User: The target is a DUF1905 domain-containing protein from Devosia.

Target sequence: MSVNRLQFRAAVIYWRGPAPFLFAAIPAALAADIRALGSAVSYGWGCIPVSAQIGEARFTTSLLPKDGSYLLPLKVAARKAIGPVDVGDTLDVSLDIGTSR

Starting binder: ESKEELIKKVMKIFNKMVRLARKYVKVTGSPEEAASLFEFLEILRKMVKGMPNMSKKELRRMLDFLEDMLDDFEEEVEEELEEQ

The two are predicted to dock like this:
Amino acid sequence: MSVNRLQFRAAVIYWRGPAPFLFAAIPAALAADIRALGSAVSYGWGCIPVSAQIGEARFTTSLLPKDGSYLLPLKVAARKAIGPVDVGDTLDVSLDIGTSR
Amino acid sequence: ESKEELIKKVMKIFNKMVRLARKYVKVTGSPEEAASLFEFLEILRKMVKGMPNMSKKELRRMLDFLEDMLDDFEEEVEEELEEQ
Repeated sequence: MSVNRLQFRAAVIYWRGPAPFLFAAIPAALAADIRALGSAVSYGWGCIPVSAQIGEARFTTSLLPKDGSYLLPLKVAARKAIGPVDVGDTLDVSLDIGTSR
Repeated sequence: ESKEELIKKVMKIFNKMVRLARKYVKVTGSPEEAASLFEFLEILRKMVKGMPNMSKKELRRMLDFLEDMLDDFEEEVEEELEEQ
């Protein structure tokens, strides 16, 4: 198991800031761990490159810092592989920190 | 690819996002959505002004992320136009 790998359950939320507007909200309890693991690779306003797996869907993106934790963008291409996703759903997420496309 | 080329690409994406944001606000008519979107664009604008201080690796990561974001945004705008 990679030291940069995390597994957790996350609620789907809607945020009309950046597209894709649907995000998996990372539990607040994990925020400090993610910040620490991502510190060497963070960019922009604190974004952290990640590889994510939800079910059989694998995709790369960056975590967005928000409200003391992070949001995982559920980009359109990823949602096609995951299947239908609605606000309030809970997803089982695996993240590898510091990886990207 | 040079740092200068990466900066140009990011700037192009940012400018497209601004244009799409103006189009989206015009179509939706929602003040709340407009305010939220323009707040985010202001965060991006400040980050874009800081690009000369970023490494090529940081710029590549930002470019890749913003390209994905733009693709999603174009899809959202097109869906909204179809409702008009």

Advisor: All structures and binding outcomes here are computed by a model, and none is measured.

User: The first round gives the binder arginine in place of Lys57, arginine in place of Glu58 and valine in place of Phe65. What happens?

Advisor: Predicted binding is much weaker, and no reliable complex emerges. In the binder's third helix, Phe65 lay against the target's Ser62, Leu64 and Pro73, while Glu58 met the target's Tyr43. Valine may be too short to cover that strand surface, though the changes cannot be judged separately. The starting design remains the parent sequence.

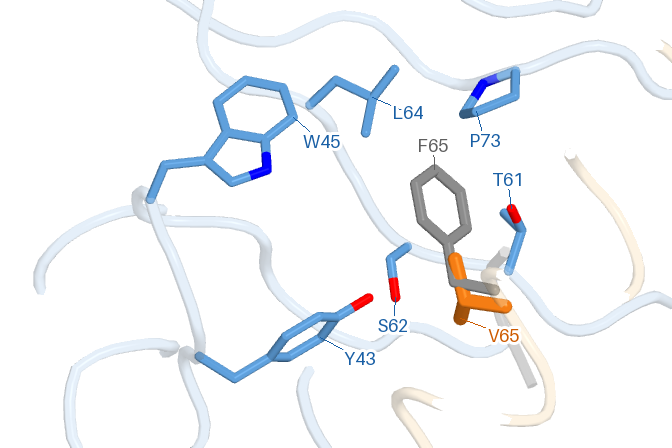
Valine (orange) in place of Phe65 (gray), with target residues including Ser62, Leu64 and Pro73 in blue. In every panel, a dashed line is a polar contact in that particular model; some don't hold up in repeat predictions, and the text doesn't count them.

User: What about isoleucine in place of Leu37, alanine in place of Glu75 and methionine in place of Glu76?

Advisor: Predicted binding is about the same, so none is kept. Binder position 37 only grazes the target either way. Alanine gives up the contact with the target's Val76, while methionine reaches the target's Pro20 as well as Phe21. The binder's Glu80 also gains a salt bridge to the target's Arg16. These gains and losses may balance.

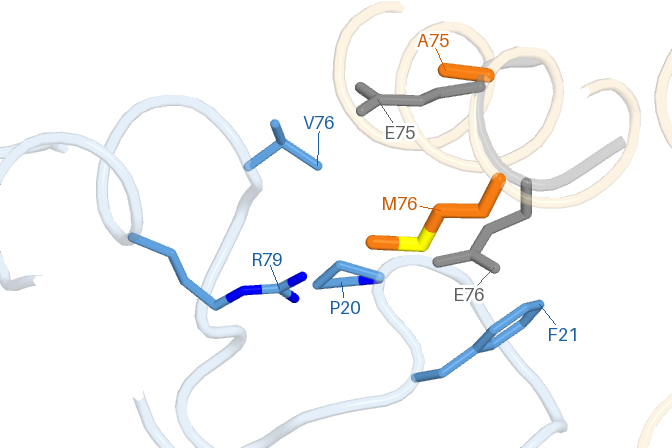
Methionine in place of Glu76 and alanine in place of Glu75, with the target's Pro20, Phe21 and Val76.

User: Next come threonine in place of Leu37, leucine in place of Met54 and valine in place of Phe65.

Advisor: This is expected to be a much weaker binder, with no dependable placement on the target, and it is dropped. The binder's Leu37 and Met54 made only glancing contacts, so suspicion falls on losing its Phe65 ring, a change shared with round one.

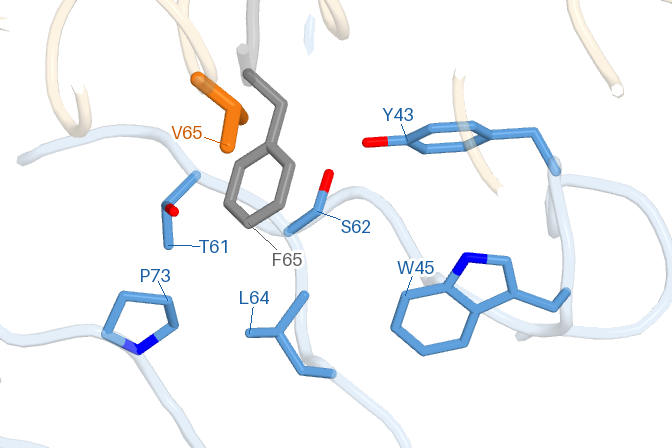
Valine in place of Phe65, with the target's Ser62, Leu64 and Pro73.

User: And aspartate in place of Glu39 with isoleucine in place of Arg61?

Advisor: Predicted binding is stronger, and this becomes the parent sequence. Binder position 39 has no lasting target contact before or after. Arg61, in the third helix, hydrogen-bonded to the backbone of the target's Val41. Isoleucine loses that bond but still rests against the target's Tyr43 and Pro49, and the binder's Met54 now meets that tyrosine too. A compact hydrophobic side chain plausibly suits those rings, although the aspartate could also contribute.

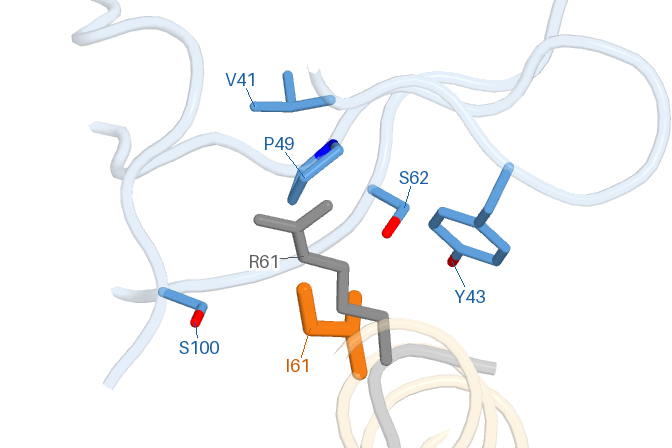
Isoleucine in place of Arg61, with the target's Val41, Tyr43 and Pro49.

User: How does phenylalanine in place of Met69 do alone?

Advisor: It is expected to be a much weaker binder and is not kept. Methionine, midway along the third helix, nestled against the target's loop residues Pro18 and Ala19. Phenylalanine meets the target's Pro73 instead, and the binder's Phe40 loses the target's Trp45. The rigid ring seems unable to fit where the flexible chain did.

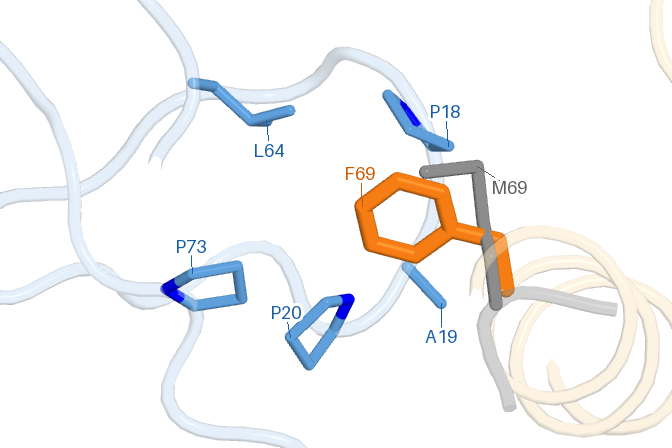
Phenylalanine in place of Met69, with the target's Pro18, Ala19 and Pro73.

User: Now take arginine in place of Lys8, arginine in place of Lys57 and tyrosine in place of Glu75.

Advisor: Predicted binding is essentially unchanged, and the parent sequence stays. The binder's Arg8 makes no regular contact, and its Arg57 just brushes the target's Val41. Tyrosine sits more fully against the target's Val76 than glutamate did, without evident benefit. The target's Arg16 swaps salt-bridge partners, from the binder's Glu76 to its Glu33.

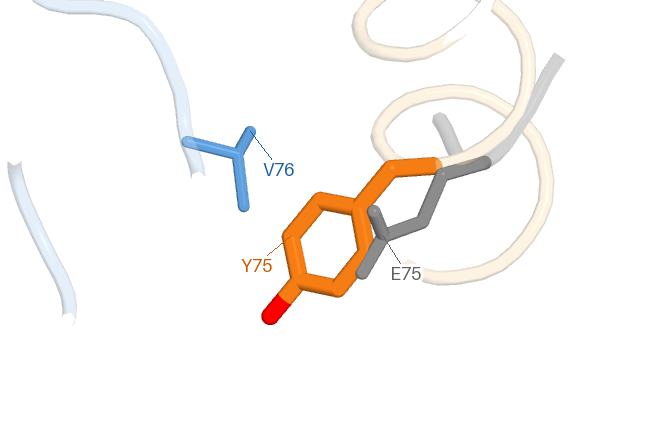
Tyrosine in place of Glu75, with the target's Val76.

User: What follows from glycine in place of Ser36 and tryptophan in place of Met69?

Advisor: Predicted binding is far weaker, so both are discarded. Glycine, in the second helix, loses serine's hydrogen bond to the backbone of the target's Arg16. Tryptophan leaves the target's Pro18 and Ala19 for Phe21, and the binder shifts position. Bulk at binder position 69 may again be the trouble, though glycine could also loosen its helix.

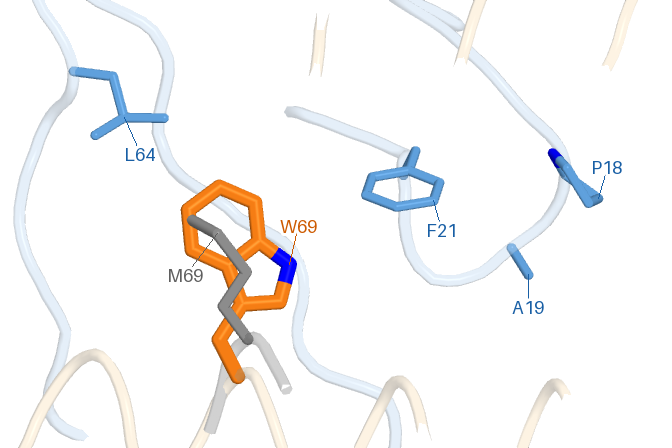
Tryptophan in place of Met69, with the target's Pro18, Ala19 and Phe21.

User: How about methionine in place of Ile61 and histidine in place of Asp72?

Advisor: The variant is expected to be a much weaker binder, has no trustworthy bound arrangement, and is set aside. Asp72 lay beside the target's Lys75 and hydrogen-bonded to the backbone of its Val76. A bulkier, mostly neutral histidine may suit that spot poorly, but the loss of isoleucine against the target's Tyr43 and Pro49 could matter too.

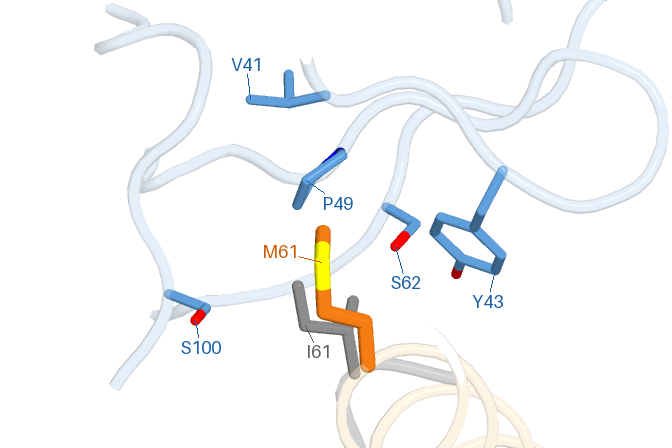
Methionine in place of Ile61, overlaid on the parent's pose, with the target's Tyr43 and Pro49.

User: The next round pairs valine in place of Phe65 with tyrosine in place of Glu76.

Advisor: Predicted binding is much weaker, again without a credible complex, and neither is kept. Tyrosine cannot form Glu76's salt bridge to the target's Arg16. Still, every variant with valine at binder position 65 has lost its placement, whatever accompanied it, which suggests that the phenylalanine is an anchor.

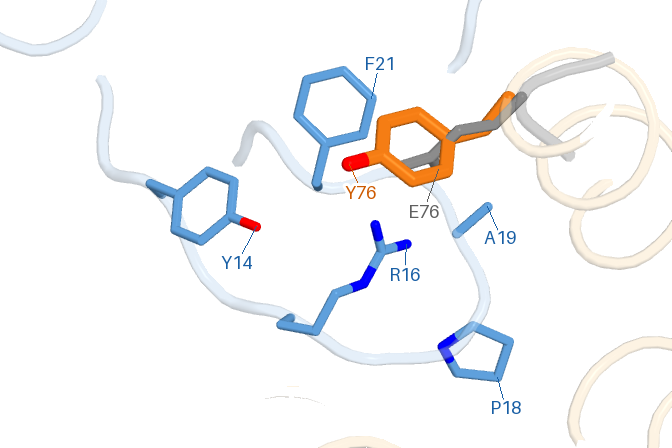
Tyrosine in place of Glu76, overlaid on the parent's pose, with the target's Arg16 and Phe21.

User: And tyrosine in place of Glu76 with glutamate in place of Asp72?

Advisor: Here predicted binding is weaker, so the parent sequence stands. Tyrosine still touches the target's Phe21 and trades the salt bridge with its Arg16 for a hydrogen bond. The longer glutamate keeps the backbone bond to the target's Val76 but leaves its Lys75 for Ala19. The binder's Phe40 and Leu44 both lose the target's Trp45, which may explain the decline.

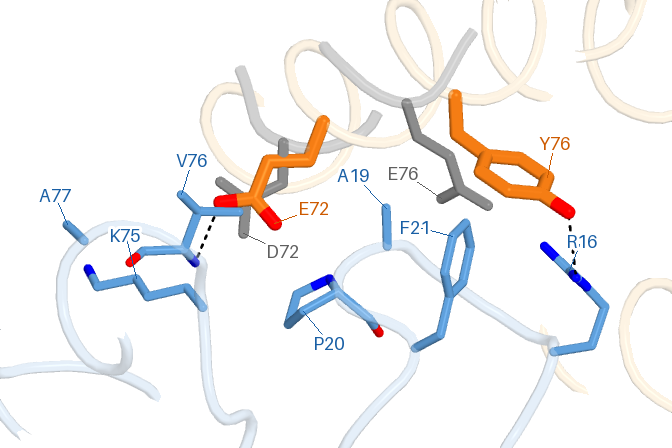
Glutamate in place of Asp72 and tyrosine in place of Glu76, with the target's Arg16, Phe21, Lys75 and Val76.

User: What about aspartate in place of Glu33, arginine in place of Glu58 and histidine in place of Glu76?

Advisor: This is expected to be a stronger binder, and all three enter the parent sequence. Arginine leaves the target's Tyr43 to lie along its Val41 and donate a hydrogen bond to the backbone of its Ala40, which glutamate's carboxylate cannot do. Histidine stays against the target's Phe21, while Asp33 takes over the salt bridge to the target's Arg16. No single change can claim the gain, but arginine at 58 now looks an unlikely culprit in round one.

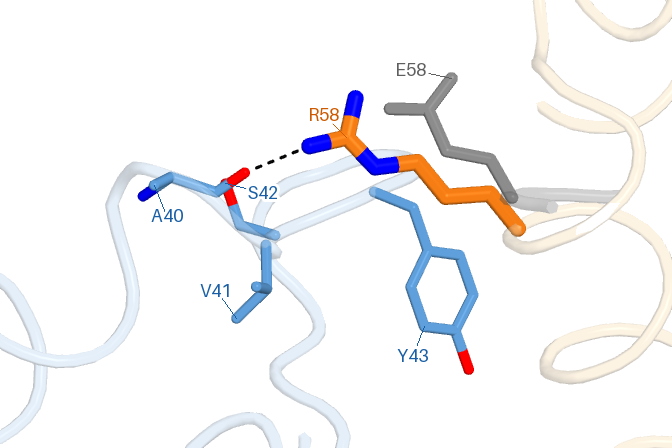
Arginine in place of Glu58, with the target's Ala40, Val41 and Tyr43.

User: Now consider phenylalanine in place of Arg58 and glutamate in place of Asp68.

Advisor: Predicted binding is much weaker, and the pair is dropped. Glutamate preserves the salt bridge to the target's Lys75, but phenylalanine cannot hydrogen-bond to the target's Ala40 and moves to its Pro49. The binder shifts, taking its Phe40, Ile43 and Leu44 off the target's Trp45. The arginine may have helped hold that alignment.

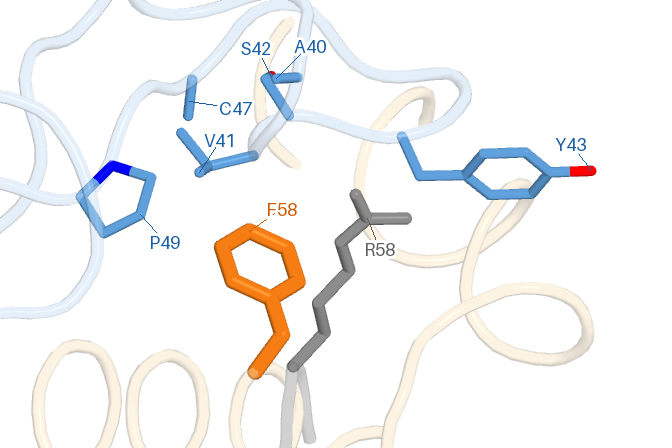
Phenylalanine in place of Arg58, with the target's Ala40, Val41 and Pro49.

User: What of valine in place of Ser30, threonine in place of Met54 and valine in place of Arg58?

Advisor: The result is expected to be a far weaker binder, so none carries forward. Binder position 30 stays clear of the target. The short threonine, in a binder loop, loses methionine's contact with the target's Tyr43. Valine at 58 touches that tyrosine but cannot bond to the target's Ala40. Either loss could be responsible.

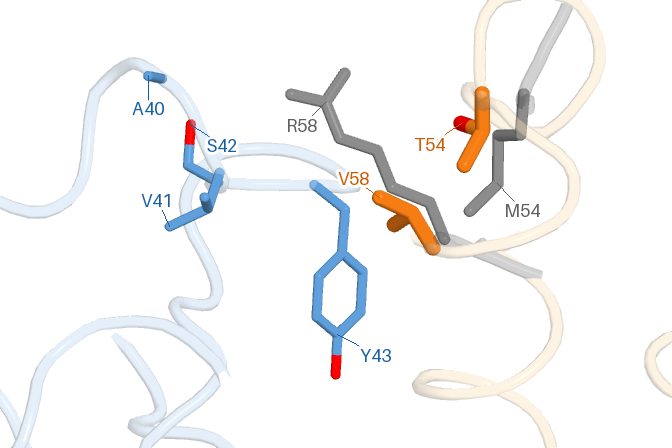
Valine in place of Arg58 and threonine in place of Met54, with the target's Ala40, Val41 and Tyr43.

User: Then histidine in place of Phe40, methionine in place of Leu44 and glutamine in place of Met54?

Advisor: Predicted binding is much weaker, and the parent sequence is retained. Phe40, in the second helix, spanned the target's Trp15, Pro18 and Trp45, whereas histidine keeps only Trp15. Methionine merely skims the target's Trp45, and glutamine its Tyr43. Together the changes probably leave these aromatic rings with too little hydrophobic cover.

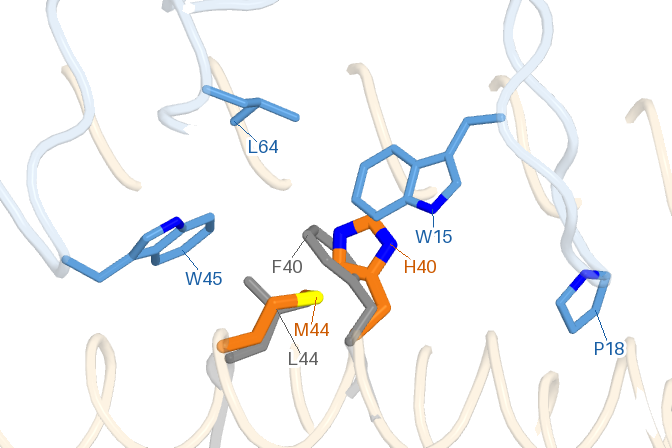
Histidine in place of Phe40 and methionine in place of Leu44, with the target's Trp15, Pro18 and Trp45.

User: How do tyrosine in place of Ser36 and phenylalanine in place of Arg58 fare?

Advisor: They give much weaker predicted binding and are discarded. The large tyrosine meets the target's Trp15 rather than its Arg16, and phenylalanine again forfeits the bond to the target's Ala40. The binder is displaced, and its Phe40 and Leu44 lose the target's Trp45. Either change might cause that movement.

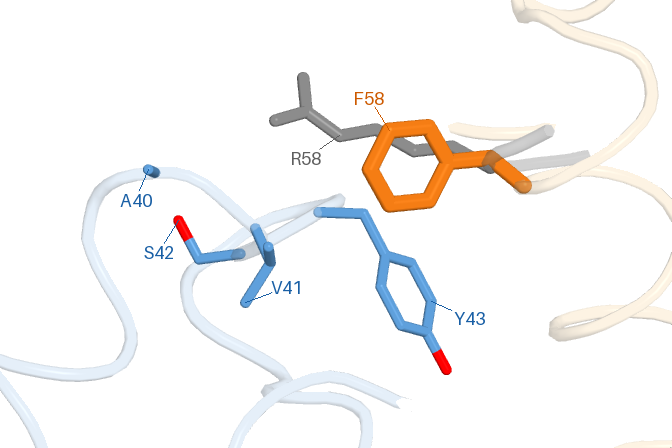
Phenylalanine in place of Arg58, with the target's Ala40, Val41 and Tyr43.

User: What does threonine in place of Asp33 do alone?

Advisor: It is expected to be a stronger binder and becomes the parent sequence. At this second-helix position, a hydrogen bond replaces the salt bridge to the target's Arg16. A negative charge is apparently unnecessary here, though the contacts do not explain why threonine is favored.

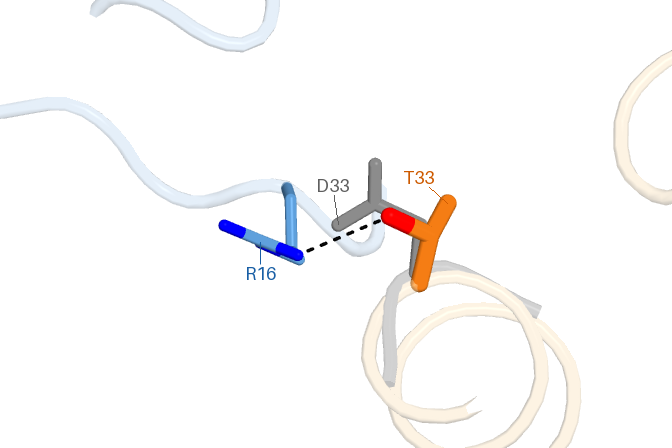
Threonine in place of Asp33, with the target's Arg16.

User: And phenylalanine in place of Met69 in this parent sequence?

Advisor: Predicted binding is again much weaker, so methionine stays. The ring abandons the target's Pro18 and Ala19 for its Phe21, Phe23 and Pro73, while the binder's Phe40 and Leu44 lose the target's Trp45. The new contacts seem not to compensate for disturbing the neighboring helix.

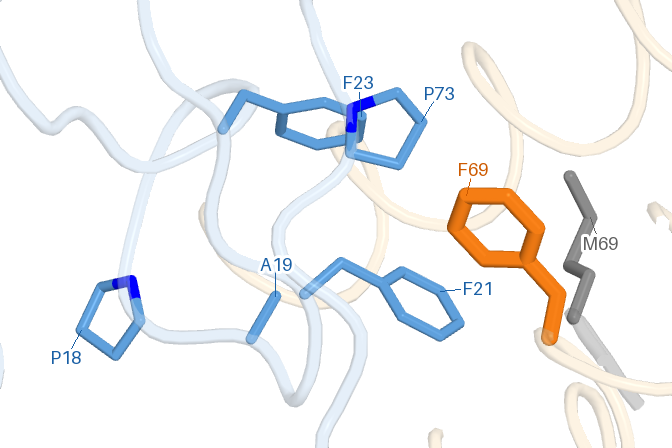
Phenylalanine in place of Met69, with the target's Pro18, Ala19, Phe21, Phe23 and Pro73.

User: Which design is best overall?

Advisor: The one from round sixteen, which is expected to be a much stronger binder than the start and has a confidently modelled interface. It carries Thr33, Asp39, Arg58, Ile61 and His76.

Its sequence: ESKEELIKKVMKIFNKMVRLARKYVKVTGSPETAASLFDFLEILRKMVKGMPNMSKKRLRIMLDFLEDMLDDFEEHVEEELEEQ

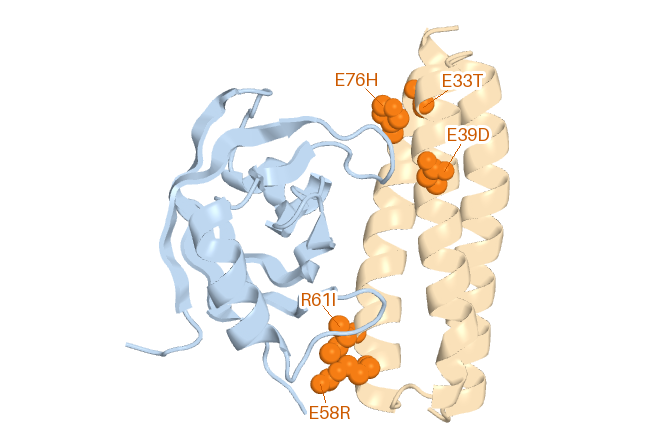
The final complex, with the target pale blue, the binder pale orange and side chains that differ from the start as orange spheres.

User: What does this target want from a binder?

Advisor: The predictions favor hydrophobic cover from two helices. The binder's Phe40, Ile43, Leu44 and Met47 surround the target's Trp45, and its Met54, Ile61 and Met62 meet the target's Tyr43. They also favor a large ring at binder position 65, over the target's Ser62, Leu64 and Pro73, and flexible methionine at 69, against the target's Pro18 and Ala19.

Around that core, the favored binder has threonine at 33 and a small serine at 36 beside the target's Arg16, arginine at 58 bonding to the backbone of the target's Ala40 and Val41, and aspartates at 68 and 72 by the target's Lys75 and Val76. Binder positions 75 and 76 appear more tolerant.

The predictions argue most directly against aromatic rings at binder position 69. From combined changes, they also disfavor valine at 65, hydrophobic replacements for Arg58, and changes that pull the second helix off the target's Trp45.